Target, a 4Fe-4S ferredoxin iron-sulfur binding domain protein from Bacillota: MTAEKKTYKFDYVINAADCWACAACEMECADNSVYVDDNANYAINSNSCVRCGKCFRACPVGAIARVKK

Starting design, a 94-residue minibinder: SRHMRMLKHLLRIDIYNMRLLDREKKLFAKKHKSKKKQKKFFKRARRLKRRHIRFMKRLKRLIKKEDSSKYMEAMMMMNDLSMKNKELRNAVNQ

Predicted starting complex, target first:
């Protein structure tokens, strides 16, 4: 079965400078698109992210932004 | 209220972070074989987990009392704990 590739008009991006690294975004992500990078910062894999917005809404400090492509 | 919803949200985050600390201990032991370094890391993780437990109890009391007046203090506490968790996670990656 071939999954249809979907194109998105924006990405959710975590601003590392604002991020508390509290893992709220990881906690809410059903697609396992939130990961920890080499600097112990949380980041979002835009290739697997379905743009559901749960991480954006869950961030207690507003460190996640919608960035137009 | 919006502040009460945030307190409940912080409680969920705090509980999730306690589980992450257990995961970080396992990752550290797998990546770093020095028994001396492992013992030091586990001591740090145990101390930090105790702080998360105290914060959990405080949040539960505020929620039960329906007292959102301490929401800013709770946000500052979560920030401090989260930065300590990040320091610990950084040690795993090094």
């Amino acid at each position: 079965m071939t999954a249809e590739k979907k194109t998105y008009k924006f990405d959710y991006v975590i601003n590392a400078a604002d991020c508390w690294a509290c893992a709220a975004c990881e906690m809410e992500c059903a697609d396992n698109s939130v990961y920890v990078d080499d600097n112990a910062n949380y980041a979002i894999n835009s290739n697997s992210c379905v743009r559901c917005g749960k991480c954006f809404r869950a961030c207690p400090v507003g460190a996640i932004a919608r960035v137009k492509k | 209220s919006r502040h009460m919803r945030m307190l409940k949200h912080l409680l969920r985050i705090d509980i999730y972070n306690m589980r992450l600390l257990d995961r970080e201990k396992k990752l550290f032991a797998k990546k770093h074989k020095s028994k001396k370094k492992q013992k030091k890391f586990f001591k740090r993780a145990r101390r930090l987990k105790r702080r998360h437990i105290r914060f959990m109890k405080r949040l539960k009391r505020l929620i039960k009392k329906e007292d959102s007046s301490k929401y800013m203090e709770a946000m500052m506490m979560m920030n401090d704990l989260s930065m300590k968790n990040k320091e610990l996670r950084n040690a795993v990656n090094q």

The site centres on the target's stretch from W20 to E28, together with residues around A40 and P60. The binder meets it with helices 1 and 3. Every structure and outcome here is computed, and none is measured.

## Trial 1

With R12K/R89A in the starting design, is the complex predicted to be more or less stable?

Result: Less stable. On helix 1, K12 keeps arginine's packing against target M27 and its salt bridge to target E28. On helix 3, A89 gives up packing against target Y42 and only grazes target A40. That loss may be the cost, though neither substitution is tested alone.

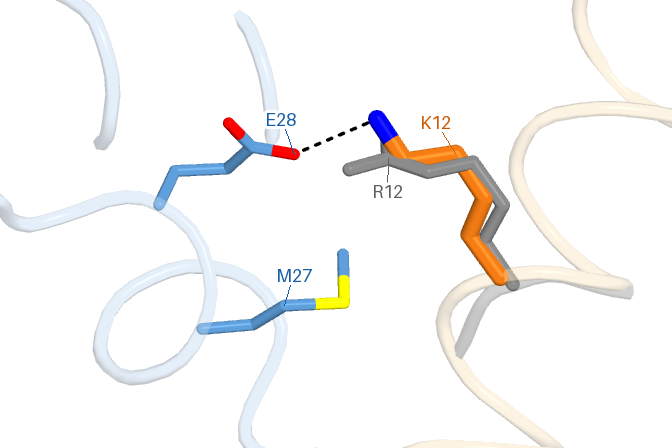
R12K beside target M27 and E28, with the old side chain gray, the new one orange and target residues blue. Dashes in these pictures mark polar contacts in a single prediction; some don't hold up in repeat predictions, and the text doesn't count them.

## Trial 2

Is the Y16D variant's predicted binding stronger or weaker?

Result: Much weaker. Y16 on helix 1 rests against target A23 and M27, while the aspartate variant has no reliable placement. A short, charged side chain probably cannot replace the ring on this nonpolar patch.

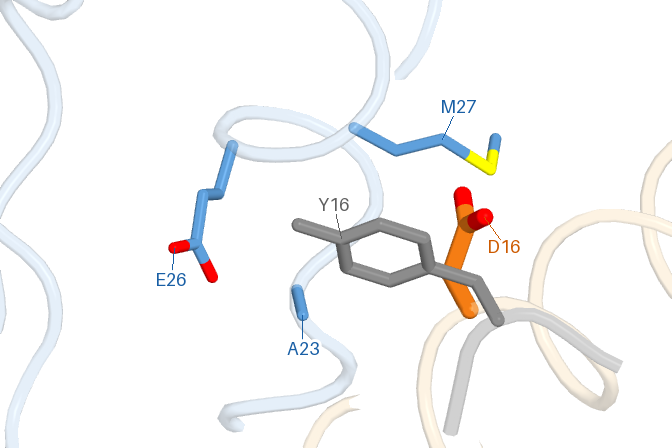
Y16D laid onto the earlier pose, with target A23, E26 and M27.

## Trial 3

Does L20Y/N90Y improve or worsen predicted binding?

Result: Worsens it greatly. Binder L20 only brushes target A23, E26 and Y42, and binder N90 brushes target N39 and A40. With two tyrosines, the docking becomes uncertain. Either ring may be too bulky.

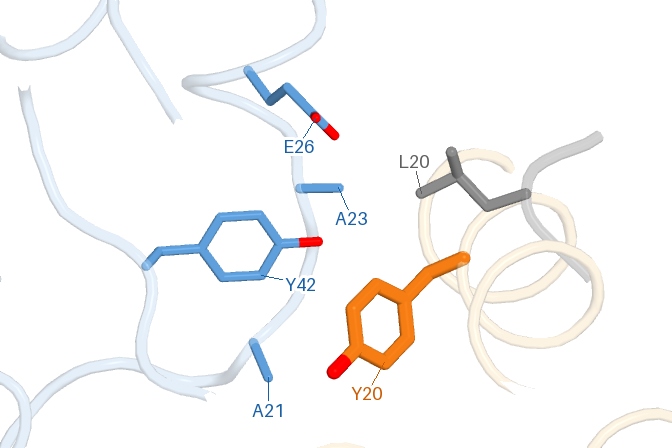
L20Y near target A21, A23, E26 and Y42.

## Trial 4

What is the computed verdict on M78L: tighter, looser or the same binding?

Result: Tighter. M78 on helix 3 hardly reaches target W20, whereas L78 packs against target C22. The branched, less flexible leucine seems to fit this nonpolar spot better. This variant becomes the current lead.

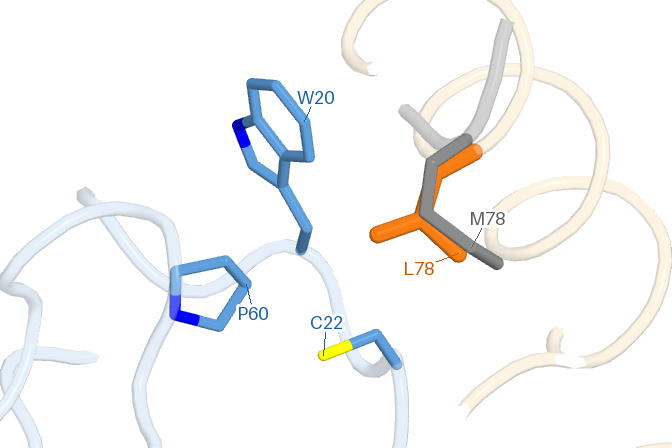
M78L among target W20, C22 and P60.

## Trial 5

How is predicted binding affected by M75G?

Result: Very negatively. M75 on helix 3 lies against target W20 and P60, and with glycine no dependable complex emerges. Glycine removes the side chain spanning those two rings and may also loosen the helix.

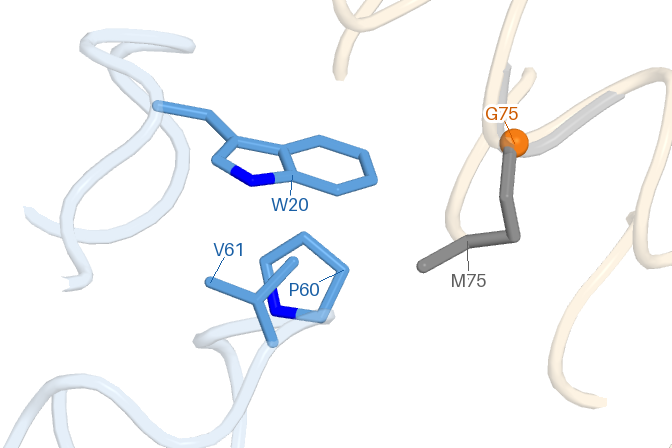
M75G laid onto the earlier pose, with target W20, P60 and V61.

## Trial 6

If H9K/N90I goes into the current lead, is the modelled complex more or less stable?

Result: About equally stable. H9 on helix 1 packs against target A58 and hydrogen-bonds to its backbone. K9 keeps the packing but bonds to the backbone of target R57. I90 only grazes target A40, and binder R89 loses a backbone hydrogen bond to that residue. Neither substitution is kept.

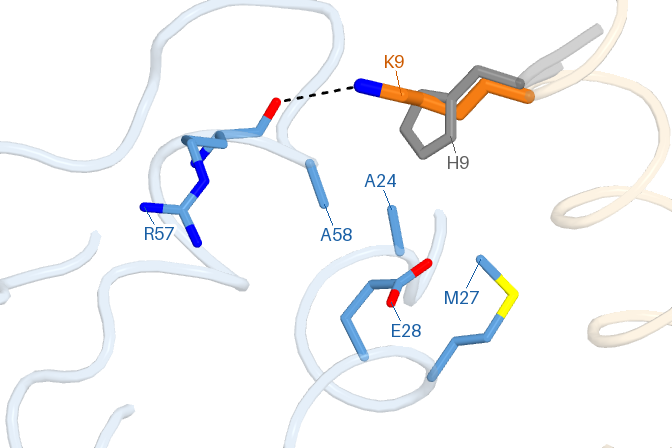
H9K with target A24, M27, E28, R57 and A58.

## Trial 7

Which word fits the predicted binding of H9K/R61K: stronger or weaker?

Result: Weaker, by a wide margin. K9 again bonds to target R57's backbone, and binder R89 again loses its hydrogen bond, while binder I13 gains packing against target P60. Position 61, on helix 2, makes no lasting target contact as either residue. The contacts do not explain the gap from trial 6.

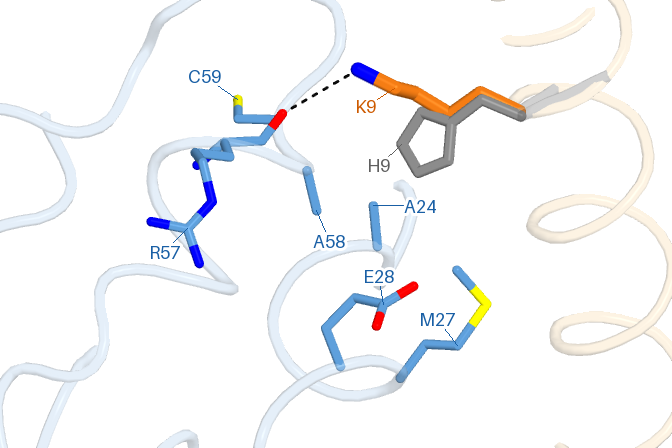
H9K near target M27, E28, R57, A58 and C59.

## Trial 8

Is M75V/N79V expected to improve or worsen binding?

Result: Worsen it sharply. Both original helix 3 residues lean on target W20, and M75 also reaches target P60. The double variant has no convincing docked position. Valine is short and branches near the backbone, which could cost both reach and helix stability, but the two effects are not separated by position.

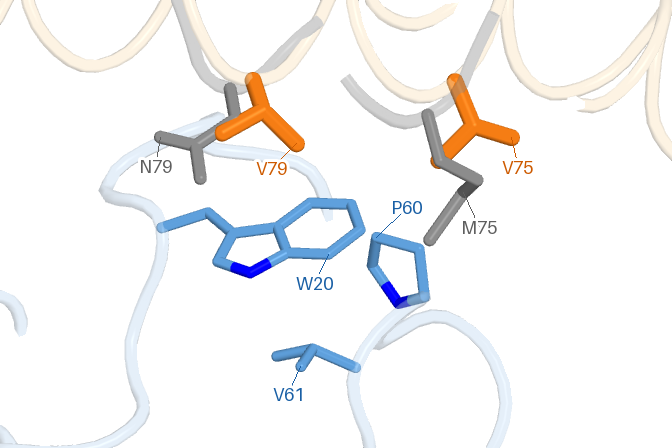
M75V/N79V with target W20, P60 and V61.

## Trial 9

For H9K alone, is predicted binding tighter, looser or the same?

Result: Far looser. Histidine's packing and hydrogen bond at target A58 give way to glancing contact with target R57 and A58. Flexible lysine appears an unreliable substitute for the ring. N90I may compensate in trial 6, though its contacts do not show how.

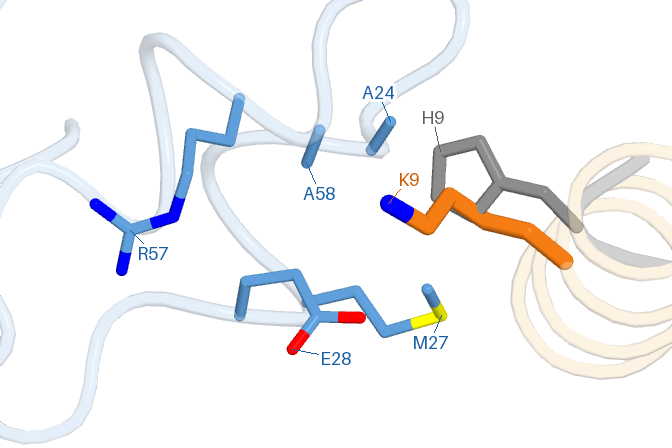
H9K on its own, with target A24, M27, E28, R57 and A58.

## Trial 10

What does R23E do to predicted binding?

Result: Harms it severely. R23 on helix 1 forms a salt bridge with target E26, and the glutamate variant cannot be placed with confidence. The charge reversal probably turns attraction into repulsion.

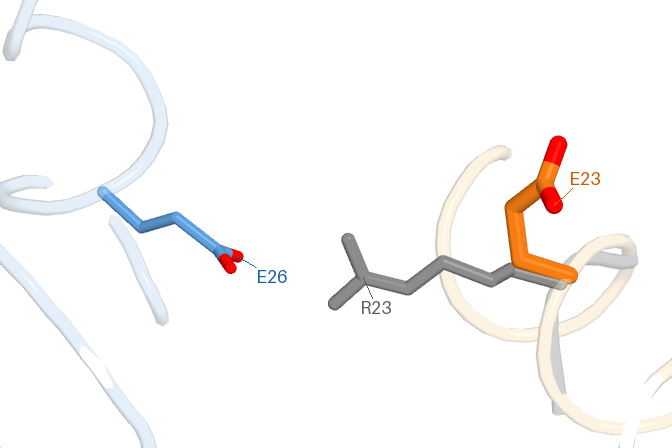
R23E laid onto the earlier pose, with target E26.

## Trial 11

Would N79R/N90Q make the computed complex more or less stable?

Result: More stable. R79 packs against target W20, as asparagine does, and the longer Q90 now rests against target A40. Binder M76 gains packing against target W20 and binder N93 bonds to target D38's backbone, while binder R89 loses its hydrogen bond to target A40. Longer side chains may seat helix 3 better, though neither can be credited alone. Both join M78L in the current lead.

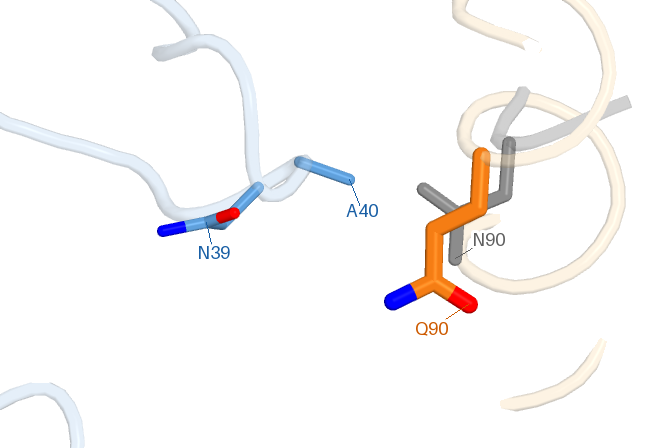
N90Q beside target N39 and A40.

## Trial 12

Stronger or weaker: what is the binding prediction for R12M/L78A?

Result: Much weaker. M12 still packs against target M27 but cannot form the salt bridge with target E28. A78 loses target C22 and only skims target W20. The new contacts of binder M76 and N93 also disappear. Both the lost charge and the lost bulk could contribute.

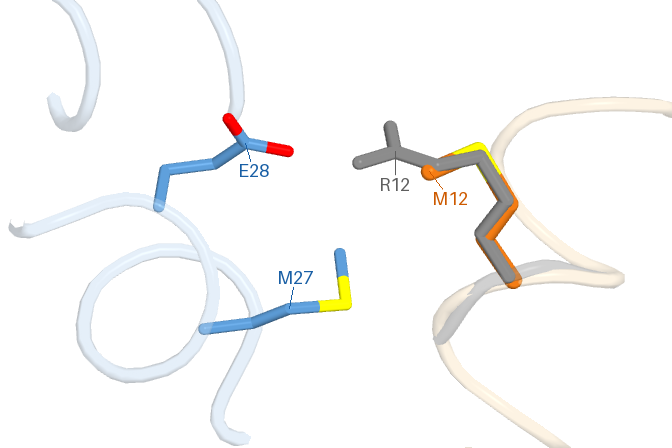
R12M with target M27 and E28.

## Trial 13

Does L20W/M75F improve or worsen modelled binding?

Result: Worsens it greatly. The lead has binder L20 lightly touching the target and M75 against target W20 and P60, while the variant's placement is unreliable. Either large ring may crowd the interface. Alongside glycine and valine, this hints that position 75 needs a long but flexible side chain.

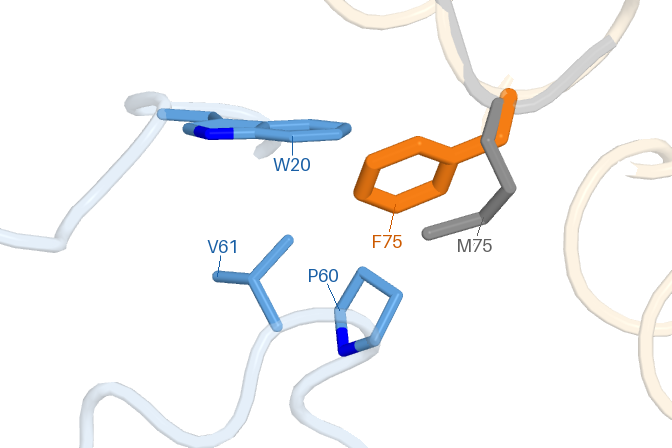
M75F laid onto the earlier pose, with target W20, P60 and V61.

## Trial 14

Is binding with L20A expected to be tighter, looser or the same?

Result: Looser. Binder A20 loses leucine's light contacts with target A23, E26 and Y42. Binder M6 gains packing against target P60, but binder N93 loses its bond to target D38. Given the earlier aromatic variants, position 20 seems to suit a medium-sized side chain.

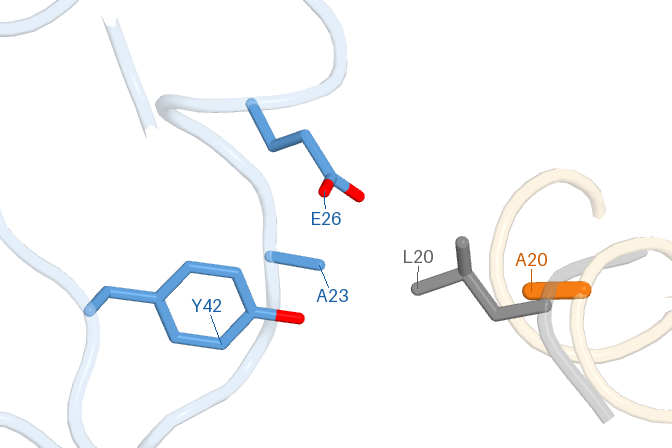
L20A near target A23, E26 and Y42.

## Trial 15

How does Y16F affect predicted binding?

Result: Hardly at all. In the current lead, Y16 packs against target A23, E26 and M27 and hydrogen-bonds to E26. F16 keeps the packing without the bond, so the ring apparently matters more than the hydroxyl. The lead retains tyrosine.

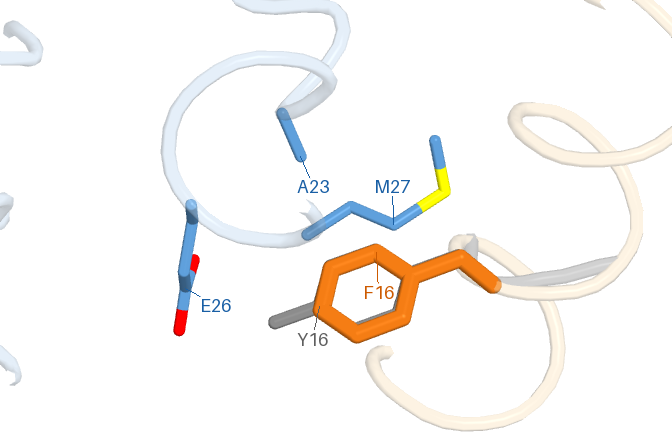
Y16F against target A23, E26 and M27.

## Trial 16

With H9L/R79D, is the complex predicted to be more or less stable?

Result: Far less stable, with no trustworthy pose. Leucine's side chain cannot make H9's hydrogen bond to target A58, and aspartate puts a short, negative group where R79 lies against target W20. Either could be responsible.

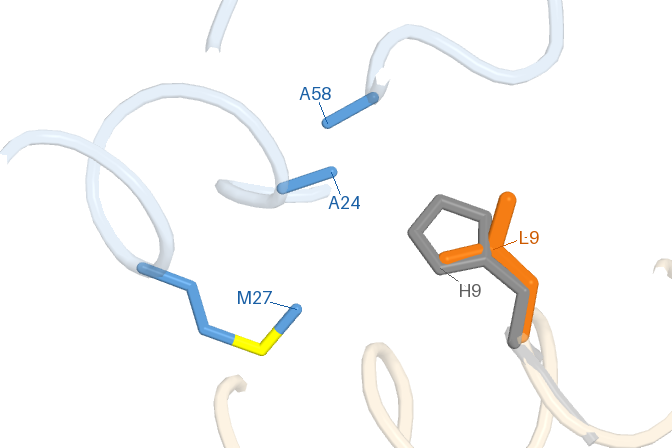
H9L laid onto the earlier pose, with target A24, M27 and A58.

## Trial 17

Should the R89L variant's predicted binding be called stronger or weaker?

Result: Neither; about equal. R89 packs against target A40, and L89 packs against both A40 and target V36. Position 89 seems to offer packing more than a useful charge. The substitution is not carried forward.

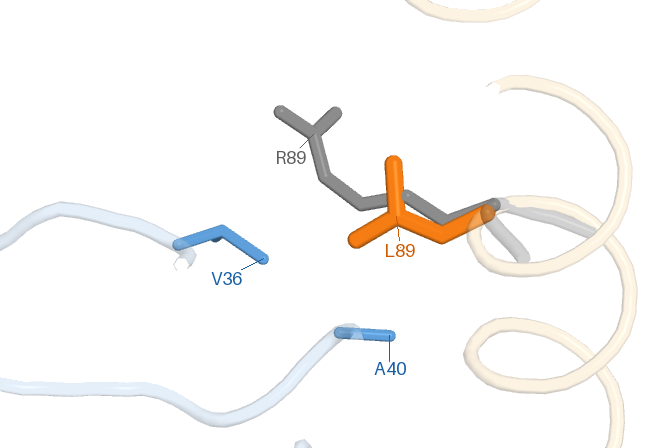
R89L beside target V36 and A40.

## The final design

The best design overall carries M78L/N79R/N90Q. It is predicted to bind far better than the start, with a confidently modelled interface.

Final sequence: SRHMRMLKHLLRIDIYNMRLLDREKKLFAKKHKSKKKQKKFFKRARRLKRRHIRFMKRLKRLIKKEDSSKYMEAMMMLRDLSMKNKELRQAVNQ

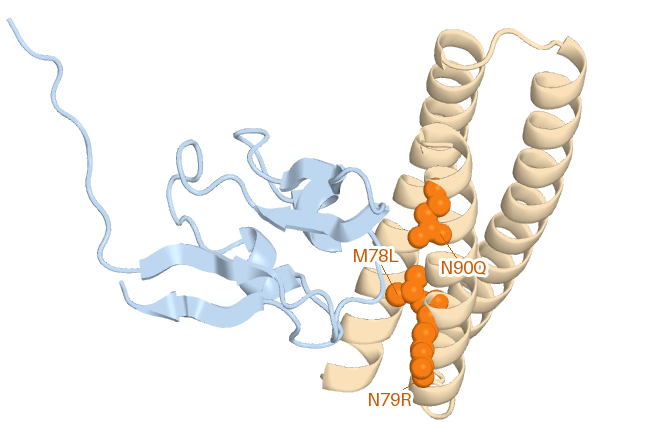
The final complex, with the target pale blue, the binder pale orange and side chains that differ from the start as orange spheres.

## What this target wants

On helix 1, the predictions favor histidine at 9 against target A58, an aromatic ring at 16 over target A23 and M27, and leucine at 20. They favor arginine at 23 opposite target E26 and, less certainly, a positive charge at 12 opposite target E28. Binder I13 and N17 both contact target C22 but remain untested.

On helix 3, they favor methionine at 75 across target W20 and P60, leucine at 78 against target C22, and the pairing of R79 on target W20 with Q90 on target A40. Position 89 accepts arginine or leucine. Binder M76, S82, K86 and N93 also make contacts, but are never varied.

The predictions argue against acidic residues at binder positions 16 and 23, lysine alone at 9, alanine at 20 and glycine at 75. Large rings at 20 or 75, valine at 75 or 79, alanine at 78, leucine at 9 and aspartate at 79 also look risky, though each appears only alongside another substitution.